Researcher: The target is a Sushi domain-containing protein from Dreissena polymorpha.

Target sequence: MHFPKFSVFNTRDILILIDPISVKKCSSPPPISFGSYYPMEISGEHEFNTSVNYTCNFGYYKFSGDGVRTCNDSKQWTGATPVCKSKNS

Starting nanobody, numbered sequentially: QVQLQESGGGLVQAGGSLRLSCAASGYTLGIDETGWYRQAPGKEREFVAAISRRGKLNYADSVKGRFTISRDNAKNTVYLQMNSLKPEDTAVYYCAALVYDGEYYTYWGQGTQVTVSS

Predicted complex (target, then binder):
């Protein structure tokens, strides 16, 4: 038996105690061209309220999208996937 | 700027071992994390292993127990020791570094081919 974790609550009560088997998780964040995300974590599922930070490769910049994306309670990453574009037009 | 130079790839029989090296030069004080990715033909690039500035280690499930990442700070070099190699490990292995220089950027090495024959 395992218990869900809710880092957004001040209460560490294990009995925020909804179904411990149905801990909400996201699949791996979407990859992007000319960039990546950090921490450089293993692929696989990520727990609710986990955040990743997208970076562009050197020489590129974030043209659109959200640099920080968070796994929400709908098992989806918040915001839009970033687009990296070359600084040389 | 940071430059990453990979070495140690090659052809090896299944069950064998290889050790990859990633030597960093340039603004190495800004490196927050160094890791290895791999890409097989027709597949997406996948994470293999990483080591943070503070020494936290992470591994993909597919390599855990077989691969070990380590770092020699005096040489600015990160190693990937690959044991019990399988044909499924065949890929180009890329070193990547997360670097802070006013903003976070990712730097990539050129890649080194690892081929595991059955």
């Amino acid at each position: 038996m395992h218990f869900p974790k809710f880092s957004v609550f001040n209460t560490r009560d294990i009995l925020i105690l909804i179904d411990p088997i149905s801990v909400k998780k996201c699949s791996s964040p979407p990859p992007i061209s000319f960039g990546s995300y950090y921490p450089m974590e293993i692929s696989g599922e990520h727990e609710f309220n986990t955040s990743v930070n997208y970076t562009c490769n050197f020489g590129y910049y974030k043209f659109s999208g959200d640099g920080v994306r968070t796994c929400n309670d709908s098992k989806q990453w918040t915001g839009a996937t970033p687009v990296c574009k070359s600084k040389n037009s | 700027q940071v430059q990453l130079q990979e070495s140690g790839g090659g052809l090896v029989q299944a069950g064998g071992s290889l050790r990859l090296s990633c030597a960093a030069s340039g603004y190495t004080l800004g490196i927050d994390e160094t890791g290895w990715y791999r890409q097989a033909p027709g597949k997406e690039r996948e994470f293999v292993a990483a080591i943070s500035r503070r020494g936290k280690l992470n591994y993909a499930d597919s390599v855990k127990g077989r691969f070990t990442i380590s770092r020699d700070n005096a040489k600015n070099t990160v190693y990937l020791q690959m044991n019990s190699l399988k044909p499924e490990d065949t890929a180009v292995y890329y070193c990547a570094a997360l670097v802070y220089d006013g903003e976070y950027y990712t730097y990539w090495g050129q890649g080194t081919q690892v081929t595991v024959s059955s």

Modeller: All structures and binding changes here are computed predictions, not observations.

Researcher: The binder's A50 in CDR2 packs against target M40, and Y104 in CDR3 against target Y38. Can I order A50T with Y104W without losing binding?

Modeller: No, predicted binding drops, and the variant has no reliable pose. Both side chains grow, so crowding is plausible, but either could be responsible.

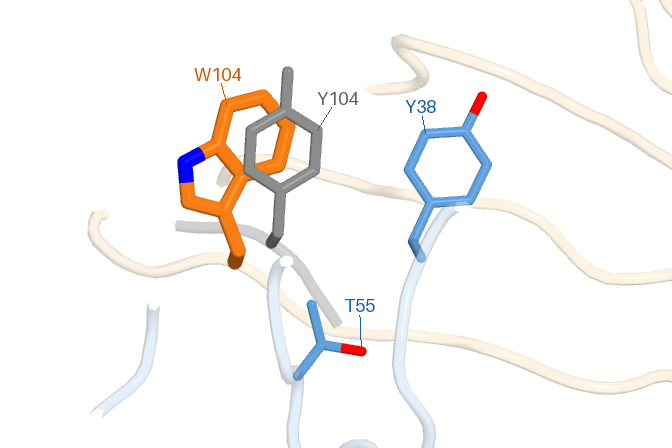
Y104W near target Y38 and T55, with the old side chain gray, the new one orange and target residues blue. Throughout, dashed lines are the polar contacts of just the one model drawn; the discussion ignores those that don't recur across predictions.

Researcher: In CDR3, T106 hydrogen-bonds to target S36 and T55 and pairs backbones with C56 and F58, while Y107 lies against F58. Do T106H and Y107V change the binder's hold?

Modeller: Yes, the modelled hold weakens, with no dependable placement. Losing threonine's hydroxyl or the ring beside F58 may be the cost.

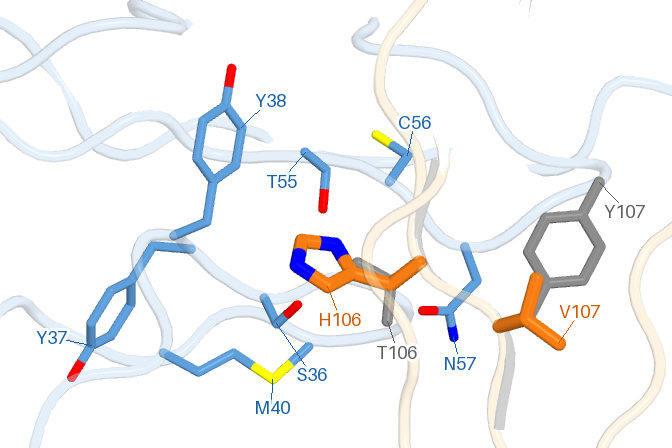
T106H and Y107V laid onto the earlier pose, near target S36, T55, C56 and N57.

Researcher: Also in CDR3, L98 contacts target Y38 and T55, and Y105 rests on F58 and hydrogen-bonds to K87. Could L98F with Y105R weaken the interaction?

Modeller: Yes, it likely does, and the pose becomes uncertain. Arginine would put a positive charge near the target's lysine, though phenylalanine's bulk could also matter.

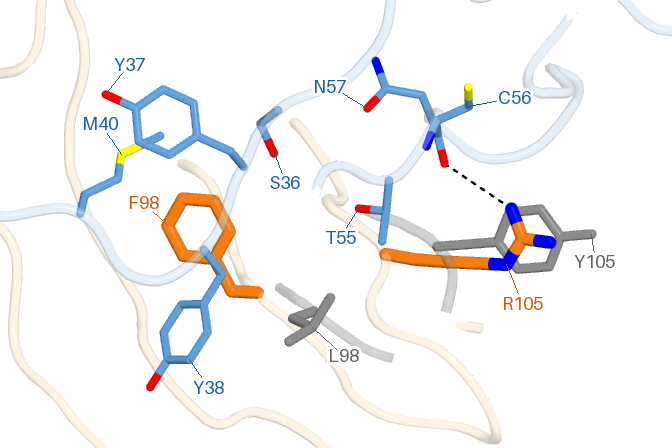
L98F and Y105R, with target Y38, T55 and N57.

Researcher: Y59 in CDR2 only grazes target I42, while T106 bonds to S36 and T55. Is Y59V with T106L worse than the baseline?

Modeller: Yes, it is predicted worse, with no settled pose. Leucine cannot make threonine's side-chain hydrogen bonds, which may contribute.

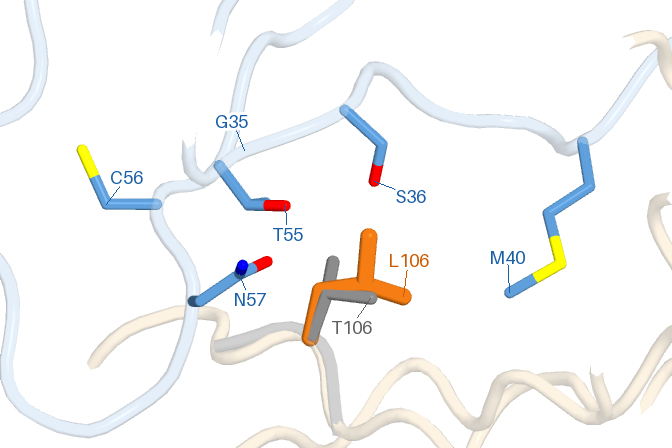
T106L laid onto the earlier pose, near target S36, T55 and N57.

Researcher: The binder's G35 in CDR1 brushes target M40, and A50 packs against it. Can I safely order G35P with A50G?

Modeller: Yes, predicted binding improves greatly, and this becomes the baseline. P35 packs against target Y38, which G50 just reaches. Binder E33 gives up its P39 contact and M40 backbone bond to pack and hydrogen-bond with Y38, and binder Y37 meets target S36. Proline may supply a rigid nonpolar surface while glycine makes room, but their shares are unknown.

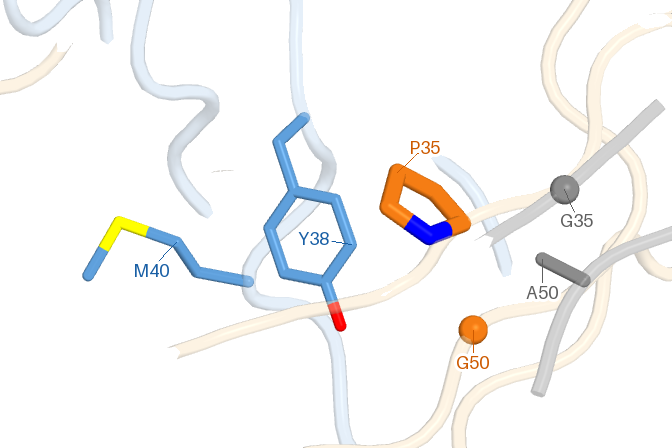
G35P and A50G, with target Y38 and M40.

Researcher: P35 now sits against target Y38, and N58 in CDR2 hydrogen-bonds to the backbone of target P39. Do P35M and N58Y alter the hold?

Modeller: Yes, the computed hold is far weaker, and no trustworthy pose emerges. Two larger side chains may not fit where compact ones sat.

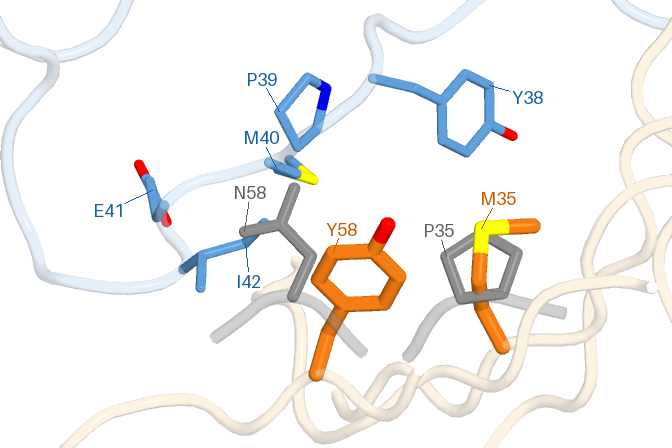
P35M and N58Y, with target Y38, P39, M40 and I42.

Researcher: T106 pairs backbones with target C56 and F58, and Y107 packs against F58. Could T106W with Y107F weaken binding?

Modeller: Unlikely; it should strengthen it, and both mutations enter the baseline. W106 keeps the pairing, covers target S36, Y37, T55 and N57, and hydrogen-bonds to the S36 backbone. F107 stays on F58. The pose shifts, moving binder P35 to M40 and E33 to P39. Tryptophan's broad ring and NH donor plausibly offer a fit that histidine and leucine cannot, though its effect isn't isolated.

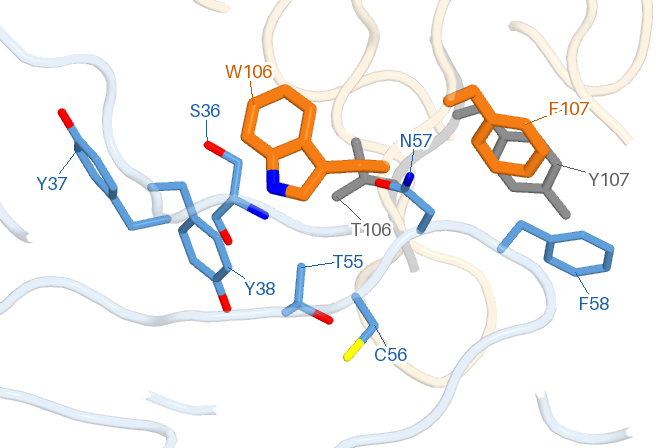
T106W and Y107F, with target S36, Y37, T55, N57 and F58.

Researcher: G50 now has no lasting target contact, and N58 packs against target I42. Is G50F with N58F worse than the baseline?

Modeller: Yes, far worse in the prediction, with no credible pose. Two added rings probably overfill this face of the binder.

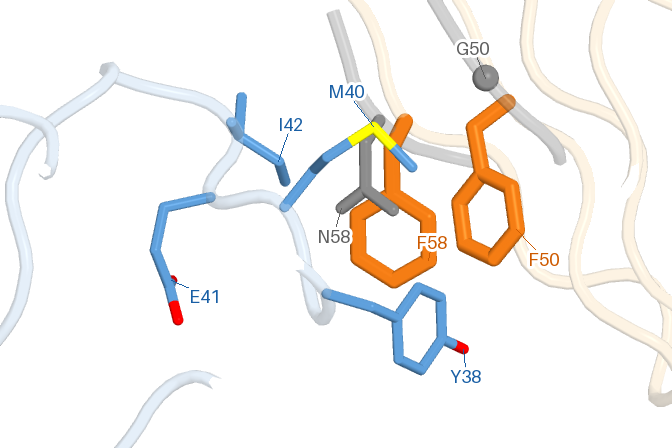
G50F and N58F, with target Y38, M40, E41 and I42.

Researcher: Y59 skims target I42 and S43, and F107 lies on F58. Can I order Y59M with F107G without losing binding?

Modeller: No, predicted binding falls sharply. M59 still grazes I42, but G107 loses F58, and binder Y104 lets go of target Y38 and T55. A new salt bridge from binder E103 to K87 doesn't compensate. Removing the ring may loosen CDR3.

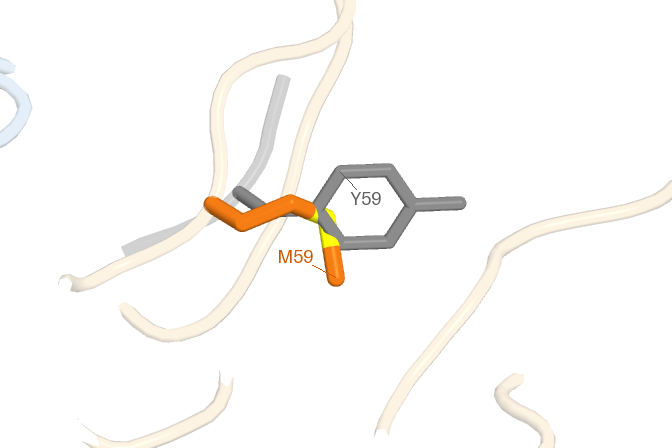
Y59M, with the old binder laid onto the new pose and no target residue close enough to draw.

Researcher: N58 contacts target I42, and W106 spans S36, Y37, T55 and N57. Does swapping in N58S and W106F change the hold?

Modeller: Yes, the modelled hold weakens greatly. S58 leaves I42. F106 keeps the backbone pairing and much of the packing but loses target Y37 and the S36 hydrogen bond, consistent with a smaller ring lacking an NH. Either mutation could account for the drop.

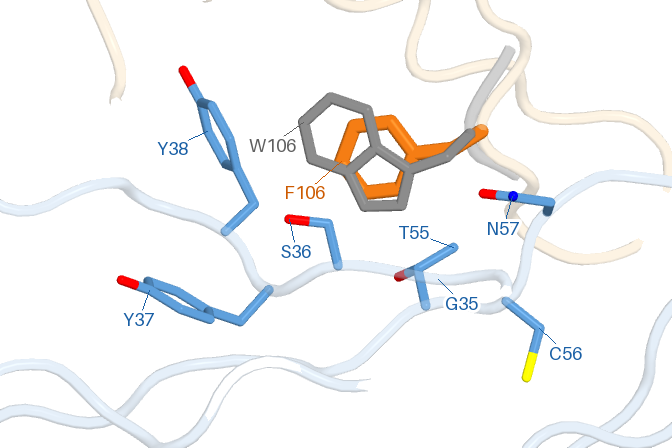
W106F, with target S36, Y37, T55 and N57.

Researcher: E33 in CDR1 packs against target P39, while G50 makes no regular contact. Could E33S with G50A weaken the interaction?

Modeller: Yes, it likely weakens it. Neither new residue keeps a target contact. Serine seems too short to reach P39, and the contacts don't reveal whether alanine matters.

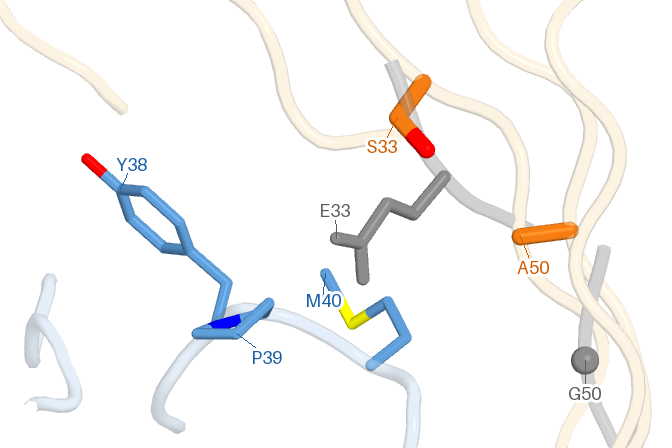
E33S and G50A, with target Y38, P39 and M40.

Researcher: P35 rests on target M40, and F107 on F58. Is P35A with F107W worse than the baseline?

Modeller: Yes, it is predicted far worse, without a reliable placement. Alanine gives up proline's rigidity, and tryptophan may be too large beside F58.

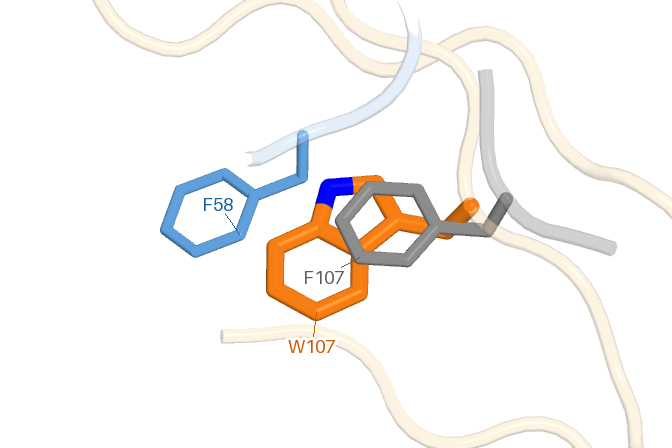
F107W beside target F58.

Researcher: G50 stays clear of the target, while Y105 contacts its F58 and K87. Can I safely order G50S with Y105N?

Modeller: No, expected binding drops steeply, and the pose is unresolved. Asparagine probably lacks the ring and reach to engage both residues, and serine may crowd position 50.

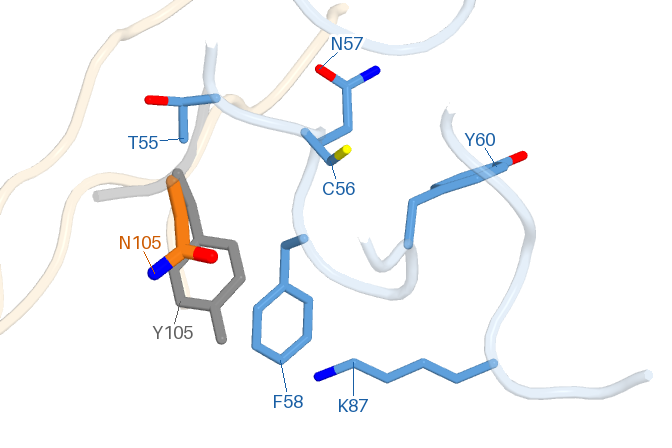
Y105N, with target F58, Y60 and K87.

Researcher: E33 touches target P39, and W106 covers the patch around S36 and T55. Do E33I and W106G change the hold?

Modeller: Yes, the predicted hold is much weaker, with no dependable pose. Glycine removes a broad packing surface and may make the paired backbone too flexible. Isoleucine's part is unclear.

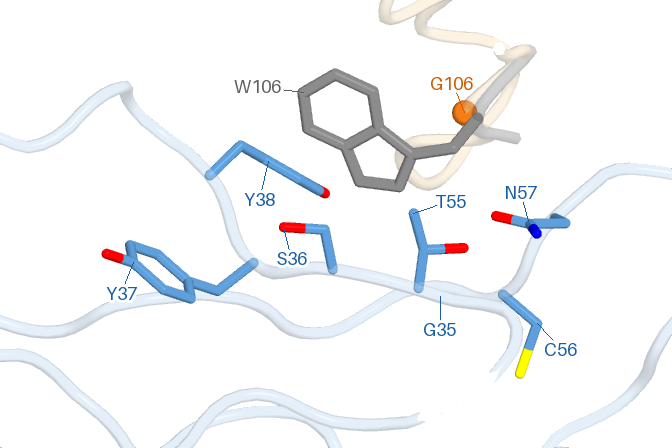
W106G laid onto the earlier pose, near target S36, Y37, T55 and N57.

Researcher: S52 in CDR2 has no persistent target contact, and F107 packs against target F58. Could S52D with F107Y weaken binding?

Modeller: Unlikely; predicted binding improves, making this the baseline. D52 only brushes target M40, and the restored Y107 sits on F58 as phenylalanine did. These contacts don't explain the gain.

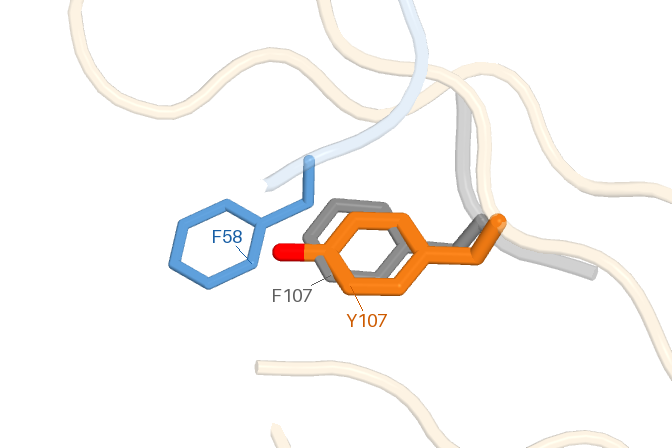
F107Y beside target F58.

Researcher: In CDR2, K56 makes no steady contact, and N58 packs against target M40 and I42. Is K56S with N58T worse than the baseline?

Modeller: Yes, the prediction is far worse. S56 stays away from the target, and T58 keeps only I42. Binder E33 loses P39 and M40 and meets Y38 instead, while binder D61 gains a backbone bond to I42. Threonine's branching may disturb the fit around M40, though losing the lysine could contribute.

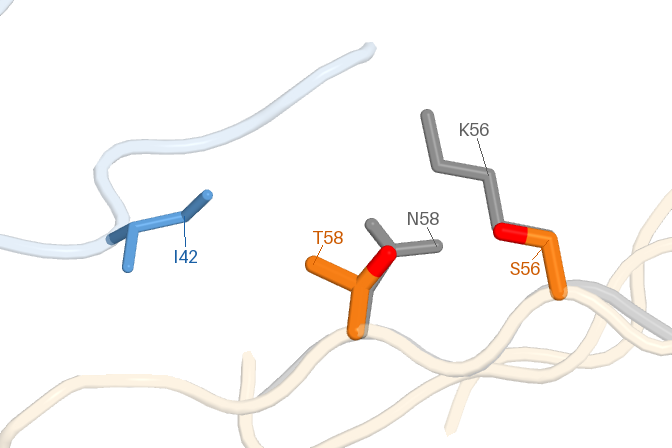
K56S and N58T near target I42, with the old binder laid onto the new pose.

Researcher: Y105 and Y107 both pack against target F58, and Y105 hydrogen-bonds to K87. Can I order Y105H with Y107L without losing binding?

Modeller: No, computed binding drops a long way. Both still touch F58, but H105 loses the K87 bond, and a salt bridge from binder E103 to K87 doesn't make up for it. Tyrosine's reach and ring shape seem to matter beyond simple contact.

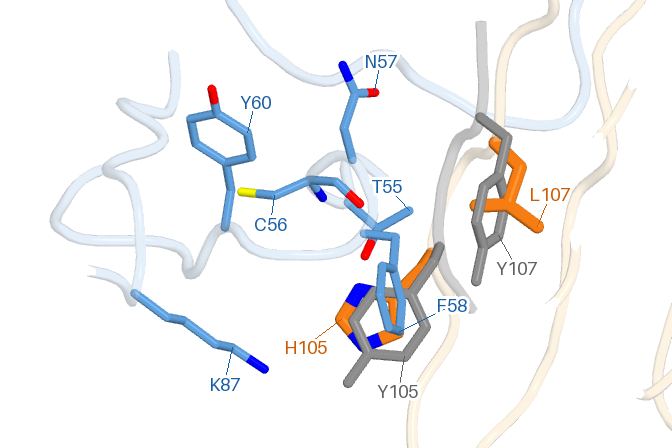
Y105H and Y107L, with target F58, Y60 and K87.

Researcher: Which design is best overall?

Modeller: The one carrying G35P, A50G, S52D and T106W, with Y107 as it began. It has a confidently modelled interface and is predicted to bind far better than the start.

Final sequence: QVQLQESGGGLVQAGGSLRLSCAASGYTLGIDETPWYRQAPGKEREFVAGIDRRGKLNYADSVKGRFTISRDNAKNTVYLQMNSLKPEDTAVYYCAALVYDGEYYWYWGQGTQVTVSS

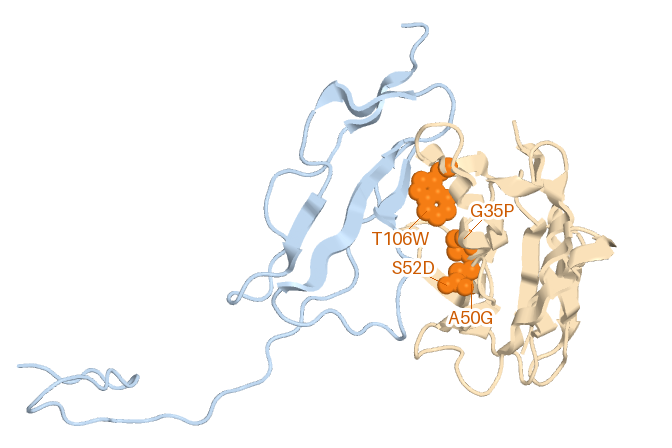
The final complex, with the target pale blue, the binder pale orange and side chains that differ from the start as orange spheres.

Researcher: What does this target want from a binder?

Modeller: The predictions favor a CDR3 that pairs its backbone with target C56 and F58 and presents aromatic side chains. Binder W106 covers target S36, Y37, T55 and N57, Y105 bridges F58 and K87, and tyrosine or phenylalanine at 107 packs against F58. Binder L98 and Y104 contact target Y38, while framework R45 and W108 hydrogen-bond to the target's G35 backbone and N57.

Around the target's P39 to I42 loop, they favor keeping binder E33, F47 and N58, with compact proline at 35 and glycine at 50. They argue against adding bulk at 35 or 50, replacing N58 or Y105, shrinking W106, or putting a nonaromatic residue or tryptophan at 107. Because every variant changes two residues, these single-position preferences remain inferences.